An arginine on one strand of the target, a DUF2147 domain-containing protein from Bacteroidota, sat in a cluster of acidic side chains from the starting antibody Fv. The outcomes and structures described here came from prediction, not measurement.

Target: MNRIAFTIIFLFSFSGFSQTIFGKWKTVDTHNVEKSIVEIYKVNNLVFGKVVEILVEDRKNGKCTACKNEDNNKPILGLDIIKNMEKRGEYYKNGTIVDPKNGKIYKLRLSLDQDNKDVLIVRGYLGFFYETQYWKRVVE

Starting Fv: VH: QVQLVQSGAEVKKPGSSVKVSCKASGGTFSNSAISWVRQAPGQGLEWMGGIDFEDGTINYAQKFQGRVTITADESTSTAYMELSSLRSEDTAVYYCARSLDLRSGLDFWGQGTLVTVSS VL: DIQMTQSPSSLSASVGDRVTITCRASQSVENKLNWYQQKPGKAPKLLIYAANILQSGVPSRFSGSGSGTDFTLTISSLQPEDFATYYCQQSYSSVYTFGQGTKVEIK

Modelled complex:
Amino acid sequence: MNRIAFTIIFLFSFSGFSQTIFGKWKTVDTHNVEKSIVEIYKVNNLVFGKVVEILVEDRKNGKCTACKNEDNNKPILGLDIIKNMEKRGEYYKNGTIVDPKNGKIYKLRLSLDQDNKDVLIVRGYLGFFYETQYWKRVVE
Amino acid sequence: QVQLVQSGAEVKKPGSSVKVSCKASGGTFSNSAISWVRQAPGQGLEWMGGIDFEDGTINYAQKFQGRVTITADESTSTAYMELSSLRSEDTAVYYCARSLDLRSGLDFWGQGTLVTVSS
Amino acid sequence: DIQMTQSPSSLSASVGDRVTITCRASQSVENKLNWYQQKPGKAPKLLIYAANILQSGVPSRFSGSGSGTDFTLTISSLQPEDFATYYCQQSYSSVYTFGQGTKVEIK
């Protein structure tokens, strides 16, 4: 005489999630002052980064007055500052980043820190010069 | 993950040279930089120089300018540091260490190479 | 060369104590300031880079703060394995320089 008791076991599978560059990243200046949140996303096979939040109060309504072409005088909030990046192994290359303060355009390389995938390594090139920044992933 | 494996300990006479090797395993030097740092017994860390593989830049600390030569062979993923005109005060452990560029922290270190300079 | 001066040169503290080590640069190094831990007979280990980013695998009791010329390494609750010498290092200029080190001893 067997009572059939179905114990429903909810298996909360923690899927192994391989973190990518896609998502929201907090940007900083060279003194670690937080500037903005940029969302990195893909359209077809190209990668872009859009300013989705401005963290510096006096810049919240700013426009890219020094930006060129289609970006000239666009609001910084909602601006794609990263454009046309292509995946090359562990790097994203062949695209650009614009500094909305001065409209300067840099050739860009992006990668995740191999040992800390919550850190995005952001390297901008201008001629023979380059500068590397570290952006922290925004965890919601 | 890159590991840095250095050549073995050496005993040298004053006036000679030493060349220490640093081989990357589990990766390459591309898109990174290698620094050389030494530590005399009971002393602190002393940066000697470094090489950036992104643009080929080589920088030397002024104290070692003219005595140190940093080279690399990218085909074997091996960096080298040669120190000439050795003196007893050059007795130290010599480390190679990696960074993302010559403006970043040194995130991976070799095991160190003891160089003893004695007559 | 940019001079890096650590304070104190040594300290003794008990397990569970909050420990603070300071580093002063002779000129601005922006956020290009790194902290290392070295135990006797071992290579240094990167703890913190870019002044406040914790290296992977480093316990969260370690933190860094500051920019420009004045920087602080904090251990929020000292553990027995934190007995070591700590170094700051600027990577701002073409010639890196280290602080003289701070030896942390556990009472």
């Amino acid at each position: 005489m067997n009572r059939i008791a179905f114990t429903i076991i909810f298996l909360f599978s923690f899927s192994g999630f391989s973190q990518t560059i896609f998502g929201k990243w907090k940007t900083v200046d060279t003194h670690n002052v937080e500037k903005s949140i940029v969302e990195i996303y893909k359209v077809n096979n190209l990668v872009f980064g859009k300013v989705v939040e401005i963290l510096v109060e006096d810049r919240k309504n700013g426009k890219c007055t020094a930006c060129k072409n289609e970006d000239n005088n666009k609001p910084i909030l909602g601006l794609d500052i990263i454009k046309n990046m292509e995946k090359r192994g562990e790097y994203y290359k062949n695209g650009t980043i614009v500094d909305p303060k001065n409209g300067k355009i840099y050739k860009l390389r992006l990668s995740l820190d191999q040992d800390n995938k919550d850190v995005l390594i952001v390297r901008g090139y201008l001629g023979f010069f380059y500068e590397t920044q570290y952006w922290k992933r925004v965890v919601e | 993950q890159v590991q840095l494996v250095q050549s073995g300990a050496e005993v040298k006479k004053p006036g000679s040279s030493v060349k220490v090797s640093c081989k990357a395993s589990g990766g390459t030097f591309s898109n990174s930089a290698i620094s050389w740092v030494r530590q005399a017994p009971g002393q602190g860390l002393e940066w000697m120089g470094g090489i950036d593989f992104e643009d080929g830049t080589i920088n030397y600390a002024q104290k070692f300018q003219g005595r140190v030569t940093i080279t690399a062979d990218e085909s074997t993923s091996t960096a080298y540091m040669e120190l000439s005109s050795l003196r007893s005060e050059d007795t130290a452990v010599y480390y190679c260490a990696r960074s993302l560029d010559l403006r970043s922290g040194l995130d991976f270190w070799g095991q160190g190479t003891l160089v003893t300079v004695s007559s | 060369d940019i001079q890096m001066t650590q304070s104190p040169s040594s300290l003794s503290a008990s397990v569970g104590d909050r420990v603070t080590i300071t580093c002063r640069a002779s000129q601005s190094v922006e956020n290009k300031l790194n902290w290392y831990q070295q135990k006797p007979g071992k290579a240094p280990k990167l703890l913190i880079y870019a002044a406040n980013i914790l290296q992977s695998g480093v316990p969260s009791r370690f933190s860094g703060s500051g920019s420009g010329t004045d920087f602080t390494l904090t251990i929020s609750s000292l553990q027995p394995e934190d007995f070591a010498t700590y170094y700051c290092q600027q990577s701002y200029s073409s010639v890196y320089t280290f602080g003289q080190g701070t030896k942390v001893e556990i009472k």

Residues are numbered sequentially along each chain. The arginine, target R123, formed salt bridges with heavy-chain E54 and D101, close to target Y130. The light chain covered target Y134 and reached loops at T30–N32 and D113–D115. Each variant was built on and compared with the parent sequence, the best design up to that point.

## Variant 1: heavy-chain N31D and D55K

Heavy-chain N31D and D55K were strongly disfavored by the calculation. N31 had packed against target Y91 and R109 and hydrogen-bonded to the arginine, while D55 only grazed target Y130. The variant had no reliable pose to explain the drop.

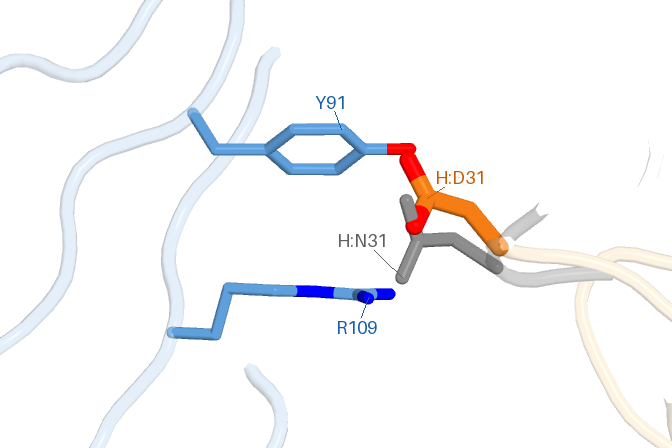
Heavy-chain N31D laid onto the earlier pose near target Y91 and R109, with the old side chain gray, the new one orange and target residues blue. In every panel, a dashed line is a polar contact in that particular model; the discussion ignores those that don't recur across predictions.

## Variant 2: light-chain N52F and S56G

With light-chain N52F and S56G, predicted affinity decreased. The phenylalanine settled against target N32 and K136, but light-chain I53 lost its own contact with K136. Glycine gave up the serine's hydrogen bond to the target D115 backbone. The new packing may not have covered those losses.

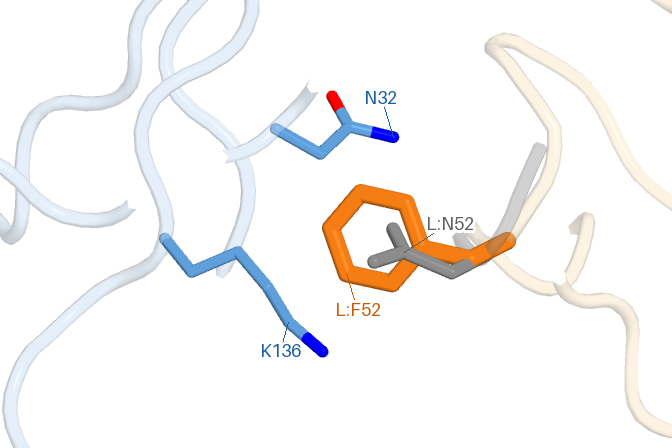
Light-chain N52F beside target N32 and K136.

## Variant 3: heavy-chain L102S and light-chain E30Y

Heavy-chain L102S with light-chain E30Y came out far behind in the prediction. L102 had only brushed target Y130, and E30 had rested on target T30 and H31. A tyrosine might crowd that loop, but the complex was too uncertain to tell.

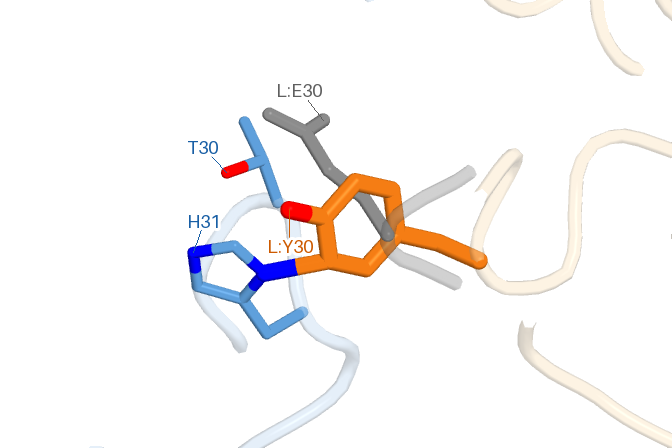
Light-chain E30Y with target T30 and H31.

## Variant 4: heavy-chain N31D and D107R

Heavy-chain N31D and D107R were predicted to be advantageous. D107 had no steady partner, whereas the arginine formed a salt bridge with target D113. D31 stayed against target Y91 but lost R109, and heavy-chain S104 lost its hydrogen bond to target Y134. Bringing a positive charge to an acidic loop was the likeliest benefit, though it was not tested alone. Both mutations entered the parent sequence.

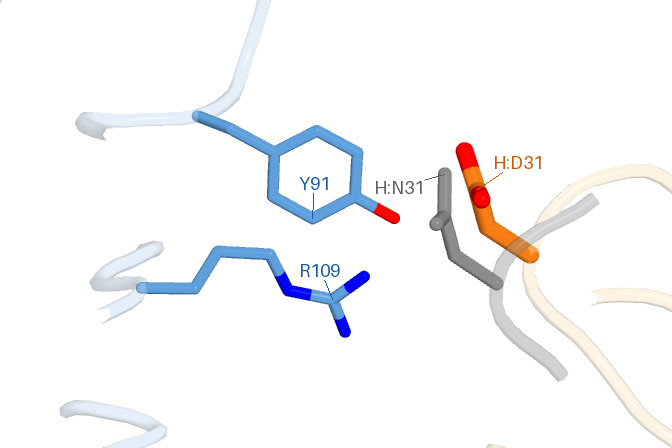
Heavy-chain N31D near target Y91 and R109.

## Variant 5: heavy-chain D55K and light-chain E30G

The predicted effect of heavy-chain D55K with light-chain E30G was positive. Lysine's long side chain lay against target F128 and Y130, where the short aspartate had hardly reached. Glycine surrendered packing on target T30 and H31 but removed a negative charge near target E131. Elsewhere, heavy-chain R107 added a salt bridge to target D115, and light-chain N31 and K32 gained hydrogen bonds to target Q133 and the T132 backbone, respectively.

Both mutations were carried forward. The parent sequence now held both mutations from variant 1, so their effect apparently depended on the surrounding sequence.

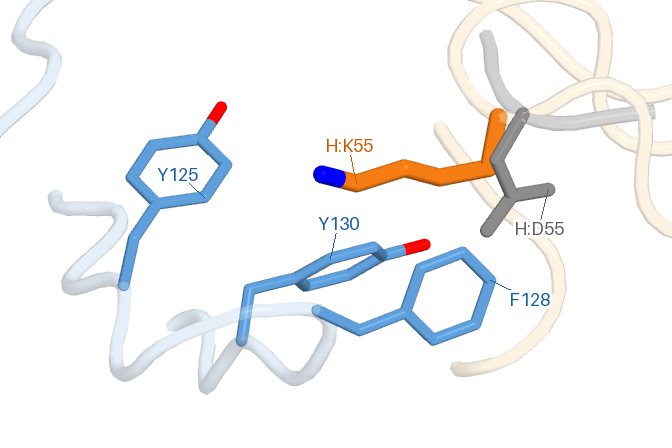
Heavy-chain D55K with target Y125, F128 and Y130.

## Variant 6: heavy-chain D52S and L100I

Heavy-chain D52S and L100I were predicted to be tolerated, with no real gain, and the parent sequence stood. Serine dropped the hydrogen bond to target Y130, while isoleucine packed against target I121 as leucine had. That hydrogen bond appeared dispensable.

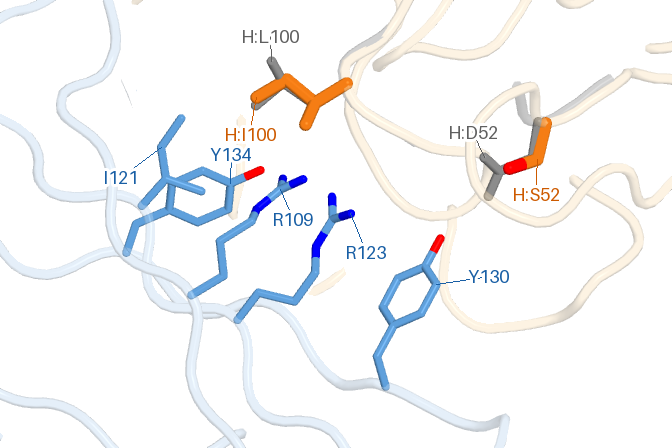
Heavy-chain L100I and D52S among target R109, I121, R123, Y130 and Y134.

## Variant 7: heavy-chain R107I and light-chain G30T

Predicted affinity fell sharply with heavy-chain R107I and light-chain G30T, and no dependable pose emerged. Isoleucine could not replace the arginine's salt bridges to target D113 and D115. Threonine, however, also added a branched side chain beside target T30 and H31, so either could have contributed.

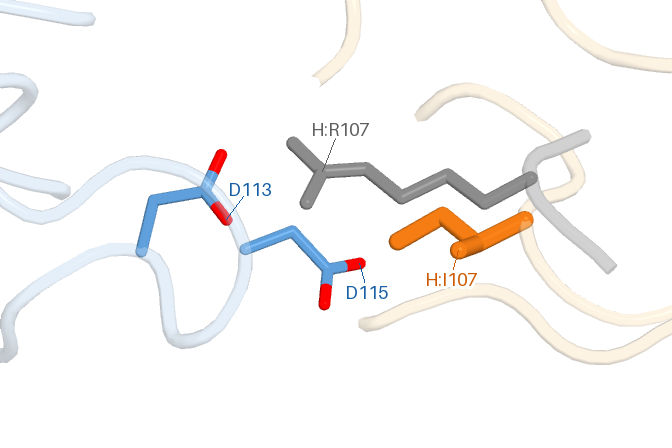
Heavy-chain R107I near target D113 and D115.

## Variant 8: heavy-chain D52W and T57V

Heavy-chain D52W and T57V came out level in the prediction and were not adopted. Tryptophan exchanged the hydrogen bond to target Y130 for packing against it, suggesting room for a large ring. Position 57 had no lasting target contact before or after.

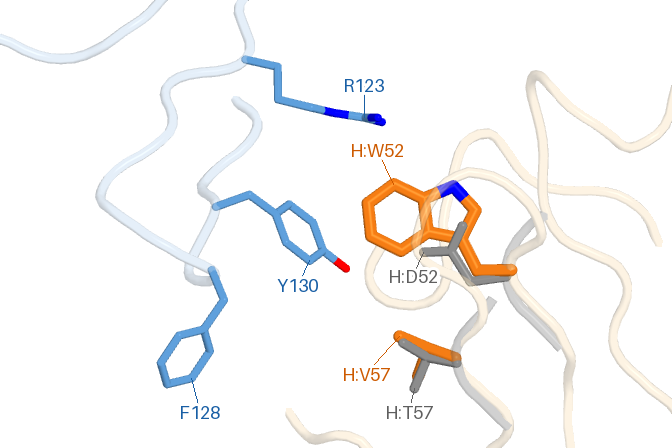
Heavy-chain D52W and T57V with target R123, F128 and Y130.

## Variant 9: heavy-chain R107K and F108I

Heavy-chain R107K and F108I left predicted affinity about unchanged and were not kept. Lysine preserved the salt bridges to target D113 and D115, suggesting that charge mattered more than arginine's shape. Isoleucine lost only a glancing contact with D115. Light-chain N52 gained a hydrogen bond to target K136, while the light-chain L54 backbone lost one to target N116.

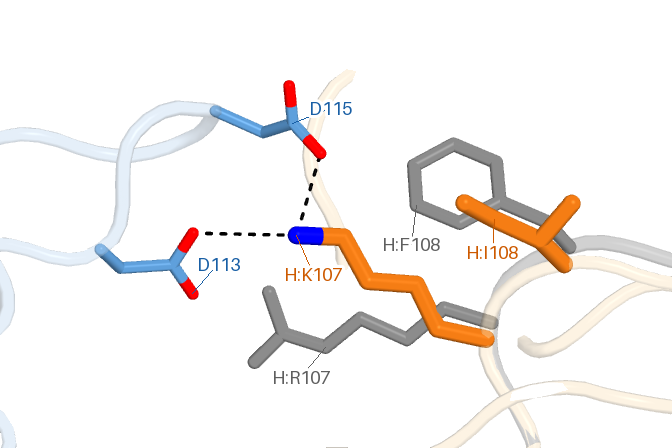
Heavy-chain R107K and F108I beside target D113 and D115.

## Variant 10: light-chain N31P and S56Q

Light-chain N31P and S56Q were predicted to be severely damaging. N31 had made a backbone-to-backbone hydrogen bond with target T30, along with hydrogen bonds to target N32 and Q133. Proline, which has neither a backbone NH nor a polar side chain, kept only packing on N32. Glutamine still touched target D115 but lost the hydrogen bond to its backbone, so both light-chain anchors on the target loops were disturbed.

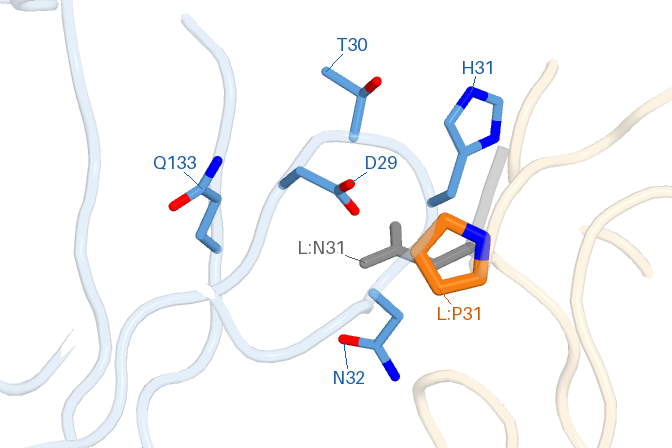
Light-chain N31P with target D29, T30, H31, N32 and Q133.

## Variant 11: heavy-chain L102E and light-chain A50V

The calculation disfavored heavy-chain L102E with light-chain A50V. Glutamate gained a salt bridge to target R123 and a hydrogen bond to target Y130. Valine kept alanine's contacts with target N32 and Y134, and further hydrogen bonds appeared elsewhere, although light-chain N31 lost its bond to target Q133. These mostly richer contacts did not explain the decline.

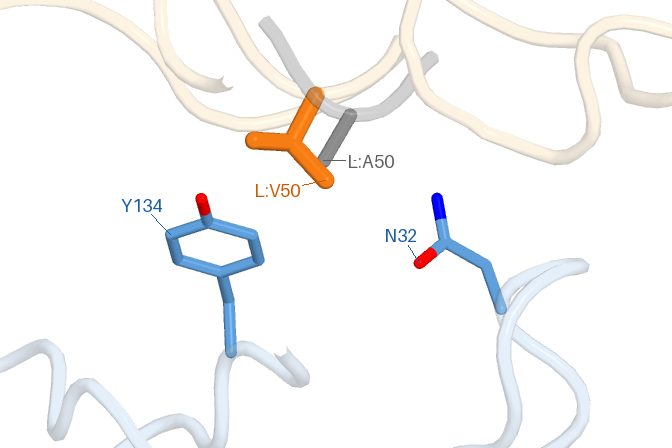
Light-chain A50V next to target N32 and Y134.

## Variant 12: light-chain N31S and Q55N

For light-chain N31S and Q55N, the predicted effect was negative. Serine retained the backbone pairing with target T30 but lost the hydrogen bonds to target N32 and Q133, perhaps being too short to span them. Since Q55 had only skimmed target D115 before the mutation ended that contact, position 31 seemed the likelier cause.

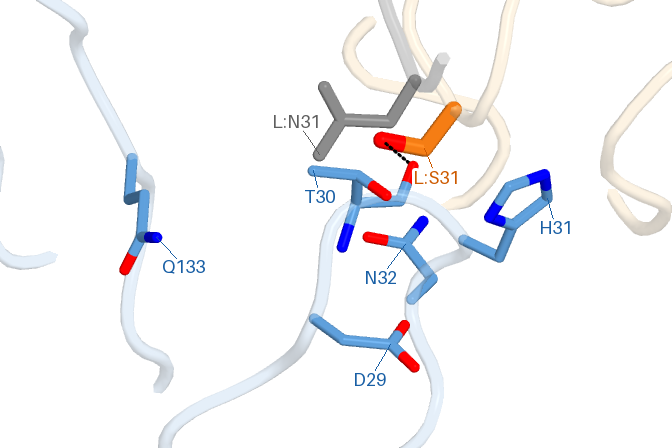
Light-chain N31S with target D29, T30, H31, N32 and Q133.

## Variant 13: heavy-chain F108R and light-chain Y49I

Heavy-chain F108R with light-chain Y49I was neutral in the prediction, leaving the parent sequence in place. Arginine turned a faint contact with target D115 into a salt bridge. Isoleucine still packed on target Y134 but lacked the hydroxyl that had bonded to target D113. Gain and loss may have canceled.

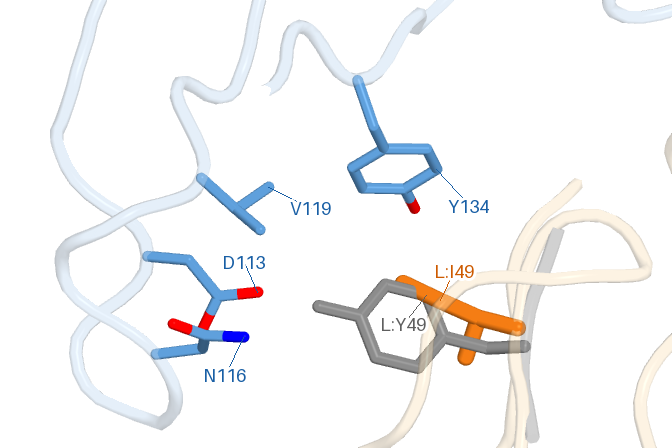
Light-chain Y49I among target D113, N116, V119 and Y134.

## Variant 14: heavy-chain D52L and K55T

Heavy-chain D52L and K55T came out behind in the prediction. Leucine lost the hydrogen bond to target Y130, and threonine failed to reach target F128 and Y130 as lysine had. Because variants 6 and 8 had tolerated changes at position 52, the lost lysine packing was the more plausible cost.

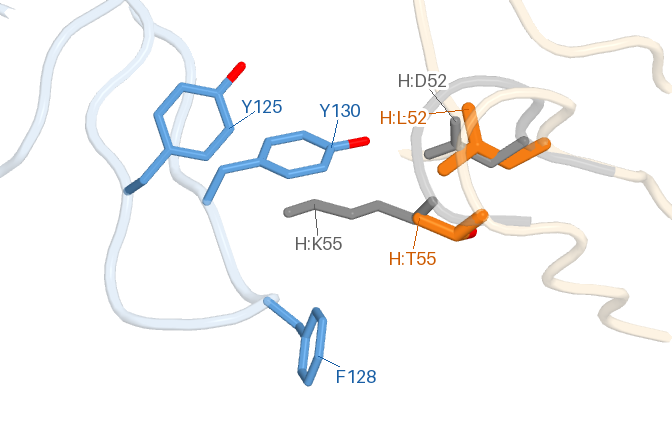
Heavy-chain K55T and D52L with target Y125, F128 and Y130.

## Variant 15: heavy-chain R107F and light-chain N31S

Heavy-chain R107F with light-chain N31S had a large negative predicted effect, and the antibody could not be placed with confidence. Phenylalanine offered no charge to target D113 and D115, while serine shortened the side chain serving target N32 and Q133. The drop exceeded that of variant 12, which shared N31S, again suggesting that the charge at 107 mattered.

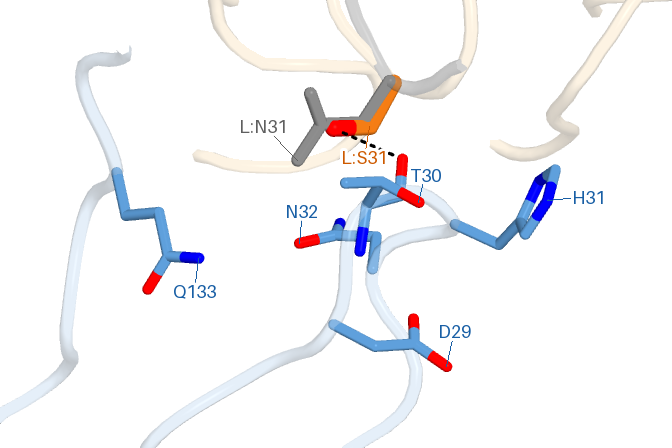
Light-chain N31S near target D29, T30, H31, N32 and Q133.

## Variant 16: heavy-chain D101T and light-chain K32R

Heavy-chain D101T and light-chain K32R lowered predicted affinity. Threonine kept packing on target Y130 but lost the salt bridge to target R123 and the hydrogen bond to target T132. Arginine reproduced lysine's bonds to target E131 and the T132 backbone, making the missing aspartate the probable cause.

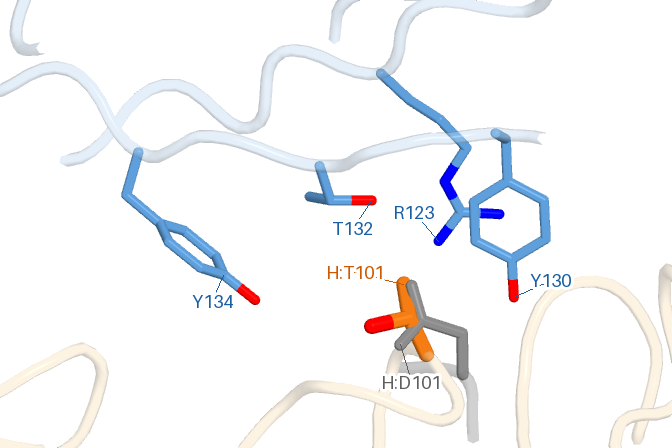
Heavy-chain D101T with target R123, Y130, T132 and Y134.

## What the predictions favored

The best design was variant 5, carrying heavy-chain N31D, D55K and D107R and light-chain E30G. It came out far ahead of the start in the prediction, with a confidently modelled interface.

Final Fv: VH: QVQLVQSGAEVKKPGSSVKVSCKASGGTFSDSAISWVRQAPGQGLEWMGGIDFEKGTINYAQKFQGRVTITADESTSTAYMELSSLRSEDTAVYYCARSLDLRSGLRFWGQGTLVTVSS VL: DIQMTQSPSSLSASVGDRVTITCRASQSVGNKLNWYQQKPGKAPKLLIYAANILQSGVPSRFSGSGSGTDFTLTISSLQPEDFATYYCQQSYSSVYTFGQGTKVEIK

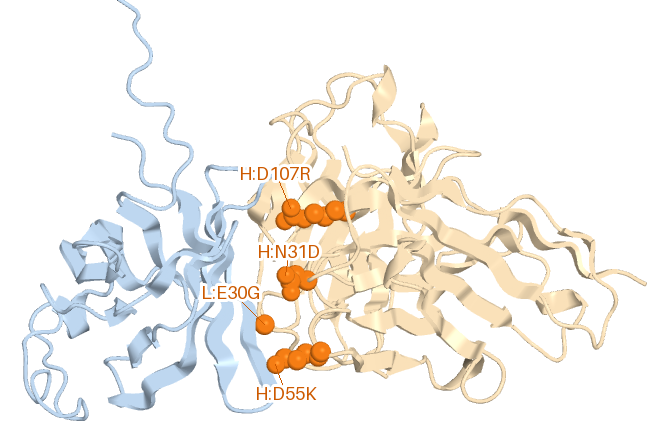
The final complex, with the target pale blue, the Fv pale orange and side chains that differ from the start as orange spheres.

Mutations came in pairs, so individual roles remain inferences. The predictions favored matching the target's charges: arginine or lysine at heavy-chain 107 for target D113 and D115, aspartate at heavy-chain 101 for target R123, and a basic residue at light-chain 32 for target E131. Heavy-chain E54, never varied, bridged target R109 and R123.

They also favored a long side chain such as lysine at heavy-chain 55 across target F128 and Y130, and asparagine at light-chain 31 for target T30, N32 and Q133. Glycine at light-chain 30 and serine at light-chain 56 belonged to the favored arrangement, while leucine or isoleucine at heavy-chain 100 suited target I121. Heavy-chain 52 was comparatively forgiving.

The calculations argued against hydrophobic residues at heavy-chain 107, proline or serine at light-chain 31, tyrosine or threonine at light-chain 30, and giving up the charge at heavy-chain 101. Extra contacts alone did not guarantee higher predicted affinity.